# Designing a nanobody against a NifU N-terminal domain protein

The target is the NIF system FeS cluster assembly NifU N-terminal domain-containing protein from Candidatus Curtissbacteria.

Target sequence: MDLYREEILEHWQNPSNFGKFDDADLVINQVNPLCGDKVTFFFKFSQKHLRGGVRASSREHLGGDLSDVMIDDVSFTGSGCAISVASSSMLSEYMKGKKVSSLSKLTGDKVLGLIGGPVTPARLKCAFLPLEVIRKLKDNI

Starting nanobody, numbered sequentially along the chain: QVQLVESGGGLVQPGRSLRLSCAASGYTISDKYLAWYRQAPGKQRELVASITTDGITYYADSVKGRFTISRDNGKNTVYLQMNSLKPEDTAVYYCNVIEDNYWGQGTQVTVSS

The two are predicted to dock like this:
């Protein structure tokens, strides 16, 4: 049994942003195929950087200037080990107010830094589950 | 398109060595966590070895002291040197980019008398 840092235990037991949005702009699911951990992220995007402040319905507008799309709010649900839940909780806090373009630059090292440092190698896939969601976020915006 | 291609597998006798290679194309591995996994028939895929961006390595207890993971960022390639092979090492070996969840198609290693 791994000893978990206090931050991981807190975010596992009382995860930030846990729940779902009825009116999410984008919903992304991810499963760790090795252990079956699951996470679902619900995103709301800020419209303040889009032309006229009106929610864009045109695919060309979204595809042509996605660098201005910002995360207004995020929530997640899921099940799994303490590391995957805690990582999702901490990364959900980090995502708020960030541009999608800046999130696409996150590395595994940065994610481990955000959760307070390295995890055992067996837990790397758990720690990186929400990063895989971010990879899909870029692909869907 | 991202491709991970494993090579170097084969049929060998116990006690012999093999070196697996995994070449990435359409994707740069220099800032990525890399791993080798293996899957024997009827078993779950298991972590064999991993290597961090800084070269820190991990090995499963069953292979520690016999296997060595290494990376060559200039060749965009990760390696697994497998020494003193045993029949229980028989499996399909997969390379994996951990944080982006990319997998190769696998290379068969069979260790049999």
């Amino acid at each position: 049994m791994d000893l978990y840092r206090e931050e991981i235990l807190e975010h596992w037991q009382n995860p930030s942003n846990f729940g779902k949005f009825d009116d999410a702009d984008l919903v992304i699911n991810q499963v760790n195929p090795l252990c079956g951990d699951k996470v679902t992220f619900f995103f709301k995007f800020s419209q303040k950087h889009l032309r006229g402040g009106v929610r864009a319905s045109s695919r060309e507008h979204l595809g042509g200037d996605l660098s201005d799309v910002m995360i207004d709010d995020v929530s997640f649900t899921g099940s799994g080990c303490a590391i995957s839940v805690a990582s999702s909780s901490m990364l959900s806090e980090y995502m708020k107010g960030k541009k999608v373009s800046s999130l696409s630059k996150l590395t595994g090292d940065k994610v481990l830094g955000l959760i307070g440092g390295p995890v055992t190698p067996a837990r790397l896939k758990c720690a990186f589950l929400p990063l895989e969601v971010i990879r899909k976020l870029k692909d869907n915006i | 398109q991202v491709q991970l291609v494993e090579s170097g597998g084969g049929l060998v006798q116990p006690g012999r060595s093999l070196r697996l290679s995994c070449a990435a194309s359409g994707y740069t591995i220099s800032d990525k966590y890399l791993a080798w996994y293996r899957q024997a028939p009827g078993k779950q895929r298991e972590l064999v070895a991993s290597i961090t961006t800084d070269g820190i390595t991990y090995y499963a207890d069953s292979v520690k002291g016999r296997f060595t993971i290494s990376r060559d960022n200039g060749k965009n390639t990760v390696y697994l040197q497998m020494n003193s092979l045993k029949p229980e090492d028989t499996a399909v070996y997969y390379c994996n980019v951990i944080e982006d969840n990319y997998w190769g198609q696998g290379t068969q290693v069979t260790v049999s008398s």

All structures and binding outcomes here are computed predictions, not measurements.

## Round 1

Problem: What does T53->H do in the binder's CDR2?

Solution: It is expected to hurt, so threonine stays. T53 hydrogen-bonds to target D109, whereas the histidine variant cannot be placed reliably. The larger ring may not fit where the small hydroxyl does.

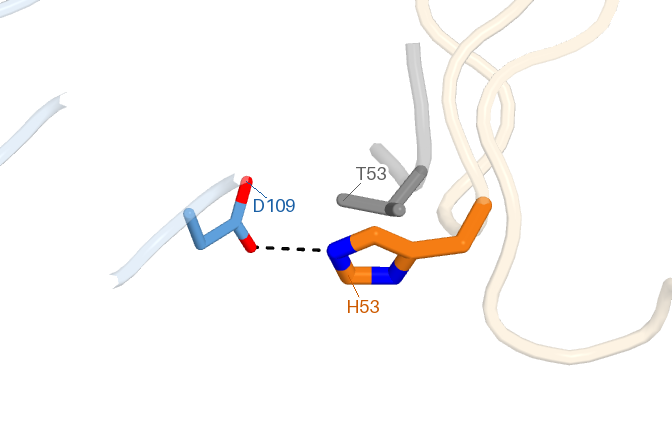
T53->H beside target D109, with the old side chain gray, the new one orange and target residues blue. Here and below, any dashes link polar atoms that lie close in one sampled model; the text follows the consensus of the predictions, so the two can differ.

## Round 2

Problem: How does Y33->H in CDR1 fare?

Solution: Predicted binding is stronger, and H33 enters the working design. Tyrosine hydrogen-bonds to target D109 and lies against D109, L112, L124 and F128. The smaller histidine keeps only L124 and F128, so the contacts alone do not explain the gain.

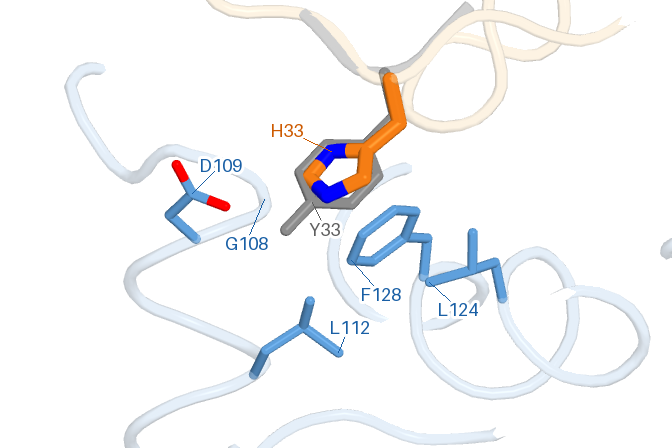
Y33->H with target G108, D109, L112, L124 and F128.

## Round 3

Problem: What follows from D100->H + Y102->F in CDR3?

Solution: The pair is expected to help, and both swaps are kept. H100 gives up aspartate's salt bridge to target R135 but rests against L131, E132 and R135, hydrogen-bonds to E132 and makes a backbone hydrogen bond to K125. F102 reaches R135, where tyrosine had no lasting contact.

Binder K32 no longer sits near the like-charged R135, while binder N101 loses its hydrogen bond to target K125. This round cannot divide the credit between the swaps.

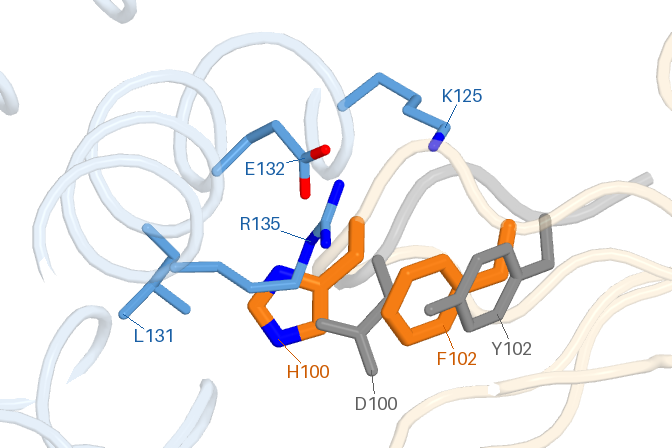
D100->H + Y102->F with target K125, L131, E132 and R135.

## Round 4

Problem: What is the effect of I98->A in CDR3?

Solution: Predicted binding is much weaker, so I98 remains. Isoleucine nestles against target L124, K125 and F128, and its backbone hydrogen-bonds to K125. With alanine, no trustworthy pose emerges, probably because a methyl group cannot cover that hydrophobic patch.

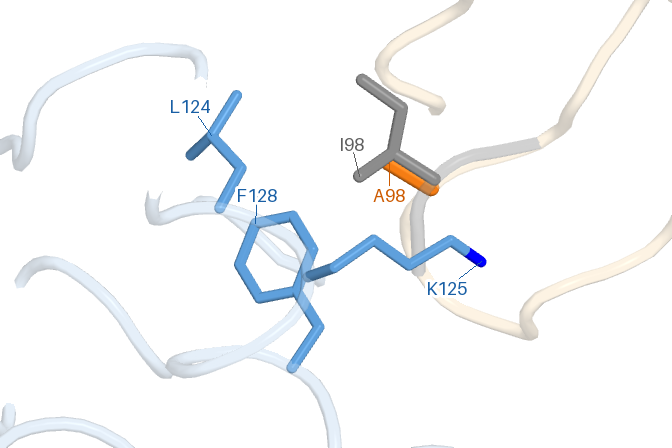
I98->A overlaid on the earlier pose, with target L124, K125 and F128.

## Round 5

Problem: How does E99->Q, next along CDR3, compare?

Solution: The swap is expected to hurt badly and is dropped. E99 lies against target G108, F128 and L131, while the glutamine variant's placement is uncertain. The side chains are similar in size, which suggests charge matters, though no salt bridge accounts for it.

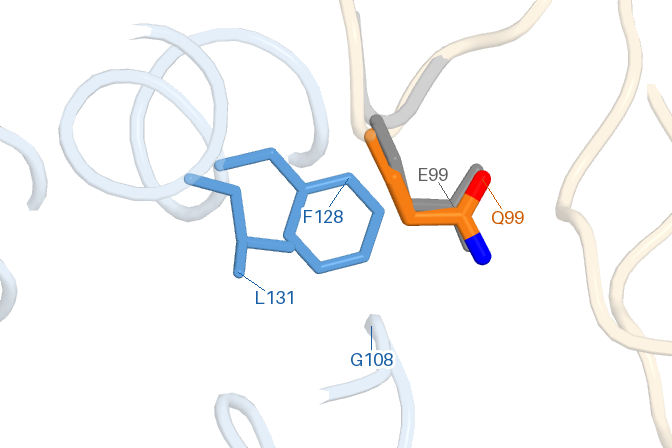
E99->Q overlaid on the earlier pose, with target G108, F128 and L131.

## Round 6

Problem: What happens with Y58->D in CDR2?

Solution: Predicted binding strengthens, and the working design takes D58. Both side chains touch target P121, and binder H100 loses its contact with target L131. The ring appears dispensable, but these contacts do not show why aspartate is preferred.

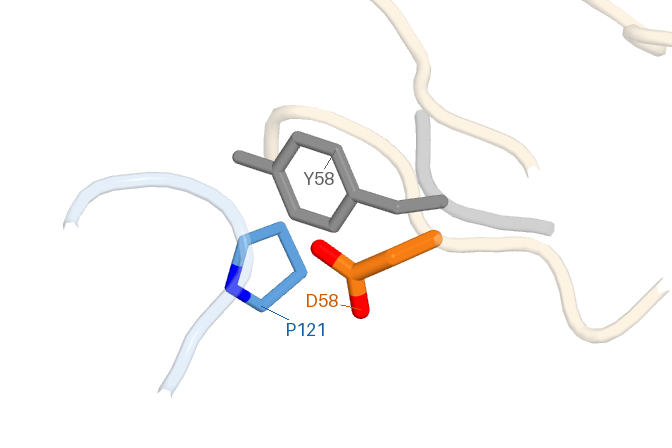
Y58->D beside target P121.

## Round 7

Problem: What does T52->D do in the same loop?

Solution: It makes predicted binding far weaker, so T52 stays. Threonine has no persistent target contact, yet the variant has no dependable pose. The cause may be indirect, such as a disturbed loop shape around binder T53.

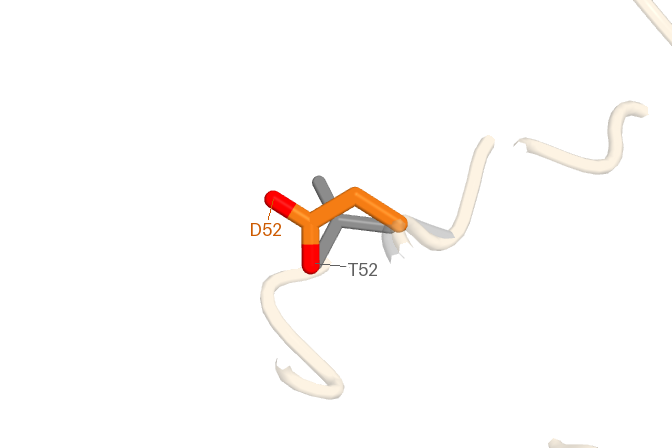
T52->D overlaid on the earlier pose, with no target residue close enough to draw.

## Round 8

Problem: How does H33->K + H100->N, spanning CDR1 and CDR3, fare?

Solution: Together they are expected to hurt greatly, and neither is kept. In the working design, H33 now hydrogen-bonds to target D109 and touches F128, while H100 engages K125, E132 and R135. The variant cannot be positioned with confidence. Losing either ring, or both, could be responsible.

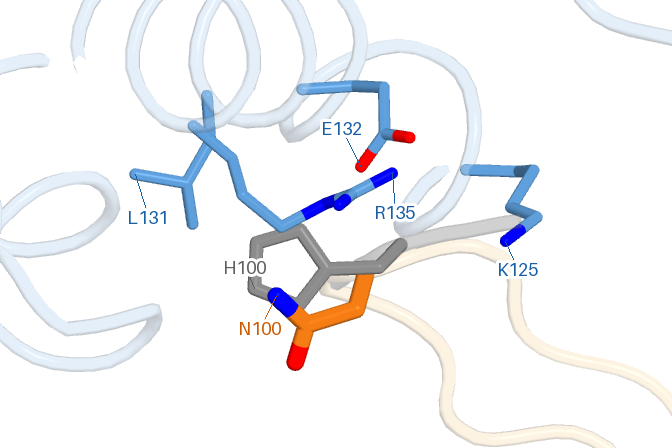
H100->N overlaid on the earlier pose, with target K125, L131, E132 and R135.

## Round 9

Problem: What comes of I56->K in CDR2?

Solution: Predicted binding is about the same, and the working design is unchanged. Neither side chain holds a contact with the target, which probably explains the tolerance. Binder H100 regains target L131 without evident benefit.

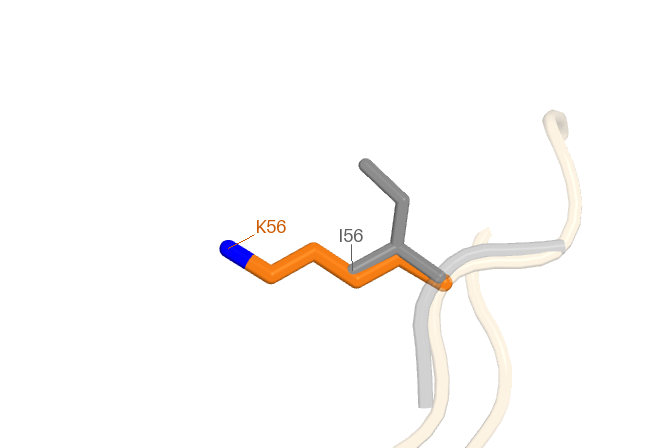
I56->K, with no target residue close enough to draw.

## Round 10

Problem: What does H33->Y, restoring the original CDR1 residue, do now?

Solution: It is expected to make little difference, so H33 stays. Both residues hydrogen-bond to target D109 and touch F128. Tyrosine also lies against G108, D109, L112 and L124, and binder H100 again reaches target L131. Histidine's advantage in round 2 thus seems to depend on the surrounding sequence.

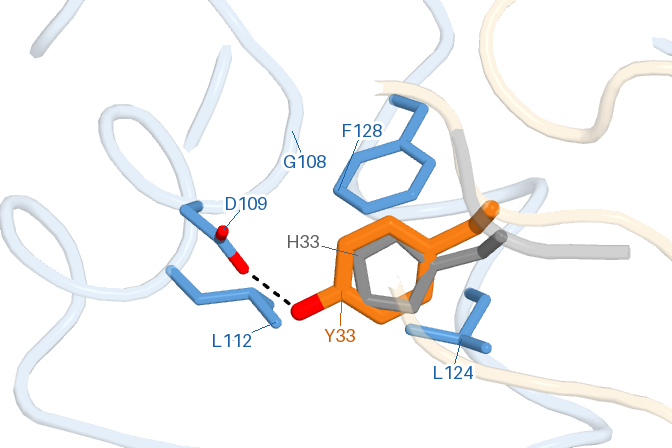
H33->Y with target G108, D109, L112, L124 and F128.

## Round 11

Problem: What is the effect of N101->Y in CDR3?

Solution: Predicted binding weakens, and the swap is set aside. Asparagine touches only target P33. Tyrosine spreads across Q30, V31, N32, P33, K125, L129 and E132, hydrogen-bonds to the K125 backbone and bonds to E132 through its own backbone. Burying polar groups under a bulky ring may cost more than these contacts return.

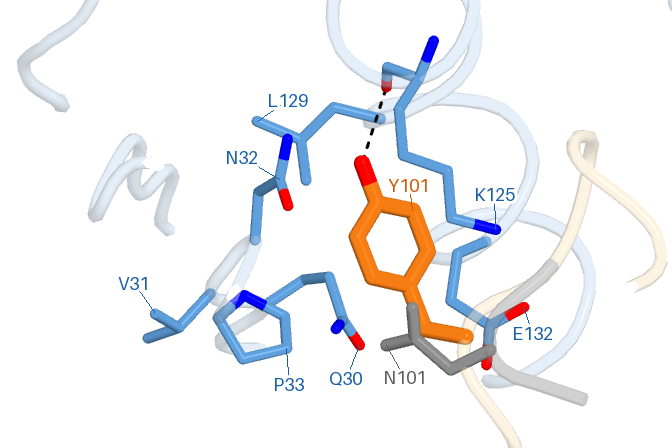
N101->Y with target Q30, V31, N32, P33, K125, L129 and E132.

## Round 12

Problem: How does I56->K + N101->D, in CDR2 and CDR3, compare?

Solution: This combination is expected to help, and both swaps join the working design. K56 still stays clear of the target. D101 trades target P33 for contact with E132, including a backbone hydrogen bond, and binder H100 recovers target L131.

Since K56 alone was neutral in round 9, D101 is the likelier contributor. Aspartate and glutamate repel, so the gain may reflect how the loop settles.

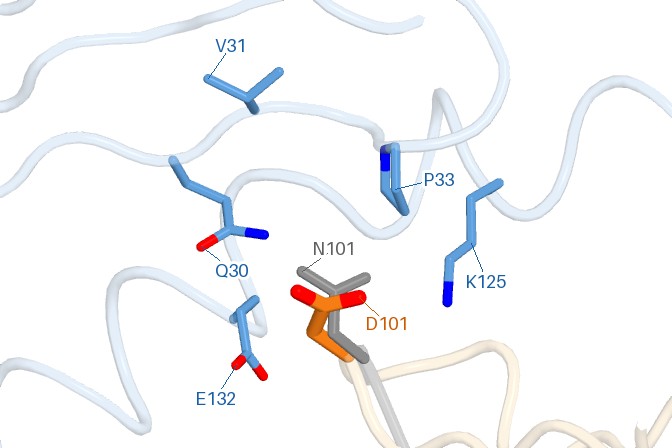
N101->D with target Q30, V31, P33, K125 and E132.

## Round 13

Problem: What follows from S50->K + D101->N, again in CDR2 and CDR3?

Solution: Predicted binding is far weaker, and both are discarded. S50 only grazes target P121, D101 engages target E132, and the variant yields no reliable pose. Earlier designs tolerated N101, so crowding by the long lysine is plausible, but K50 is not tested alone.

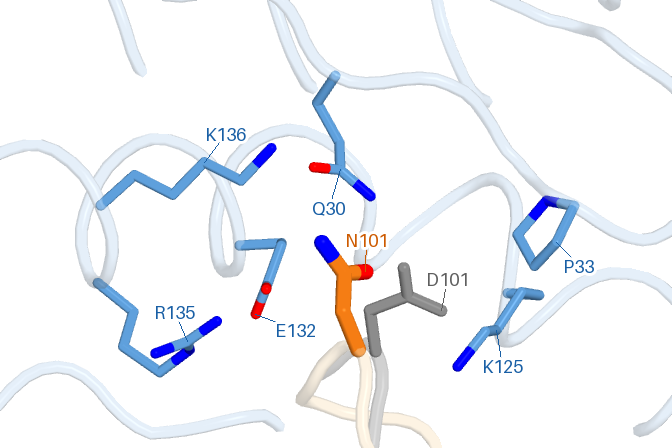
D101->N overlaid on the earlier pose, with target Q30, P33, K125, E132, R135 and K136.

## Round 14

Problem: What does H100->D, restoring the original CDR3 residue, do here?

Solution: It is expected to hurt substantially, so H100 stays. Aspartate recovers the salt bridge to target R135 but loses histidine's contacts with K125, L131 and E132. Binder K32 again approaches the like-charged R135. The hydrogen bonds from binder N96 and D101 to target K125 and E132 disappear, as does binder F102's contact with R135.

This isolates position 100 and suggests that histidine supports a network worth more than the salt bridge.

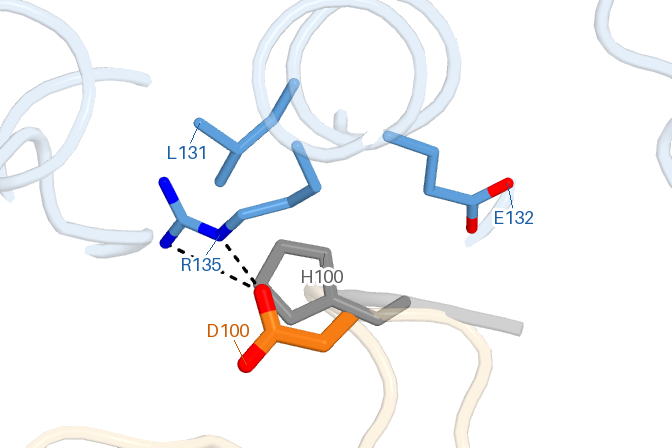
H100->D with target L131, E132 and R135.

## Round 15

Problem: How does I98->D in CDR3 fare?

Solution: Predicted binding is much weaker, and I98 is retained. Isoleucine covers target L124, K125 and F128, while the aspartate variant finds no convincing placement. As with alanine, lost hydrophobic bulk is the likely cause, and the nearby lysine apparently cannot compensate for burying a charge.

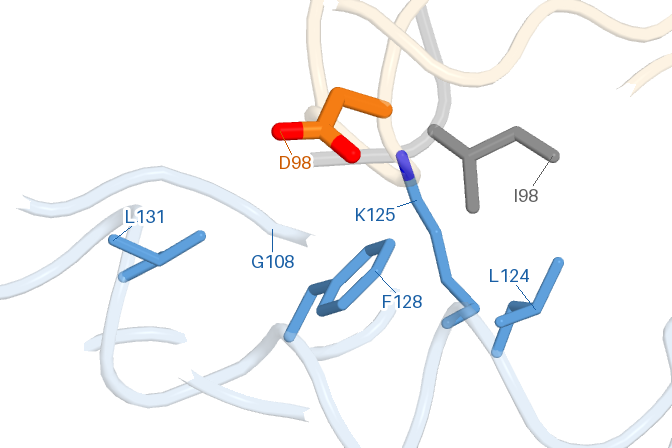
I98->D overlaid on the earlier pose, with target G108, L124, K125, F128 and L131.

## What this target wants from a binder

The best design overall carries Y33->H + I56->K + Y58->D + D100->H + N101->D + Y102->F. Its predicted binding is far stronger than the start's, with moderate confidence in the interface.

Final sequence: QVQLVESGGGLVQPGRSLRLSCAASGYTISDKHLAWYRQAPGKQRELVASITTDGKTDYADSVKGRFTISRDNGKNTVYLQMNSLKPEDTAVYYCNVIEHDFWGQGTQVTVSS

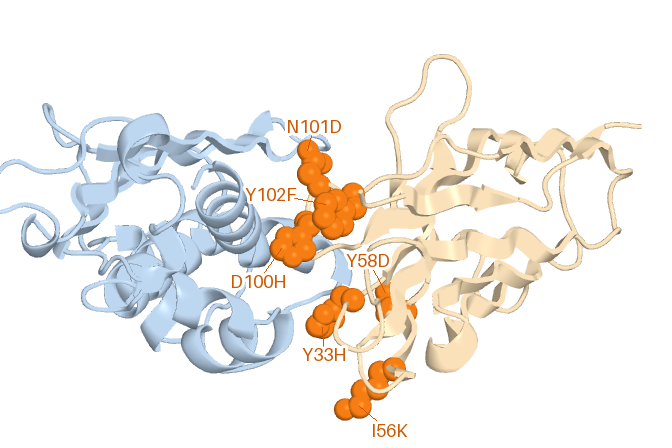
The final complex, with the target pale blue, the binder pale orange and side chains that differ from the start as orange spheres.

The predictions favor a CDR3 that follows the target's helical surface from L124 to R135. They call for hydrophobic bulk at binder position 98, glutamate at 99 and histidine at 100. Binder D101 against target E132 and binder F102 against target R135 belong to this arrangement, though each arrived with another swap. Binder N96 and the backbones of V97, I98 and H100 hydrogen-bond to target K125.

Elsewhere, the models favor histidine or tyrosine at binder 33 against target F128, threonine at 53 for target D109, and aspartate over tyrosine at 58 beside target P121. Position 56 accepts isoleucine or lysine. Framework residues Y37, R45 and W103 meet target L34, and L47 meets target P121, but none is varied.

The predictions argue against shrinking or charging binder I98, neutralizing E99, placing aspartate at 52 or 100, and putting rings at 53 or 101. Lysine at 33 or 50 is suspect, though seen only in pairs. Neither extra contacts nor an added salt bridge ensures stronger predicted binding.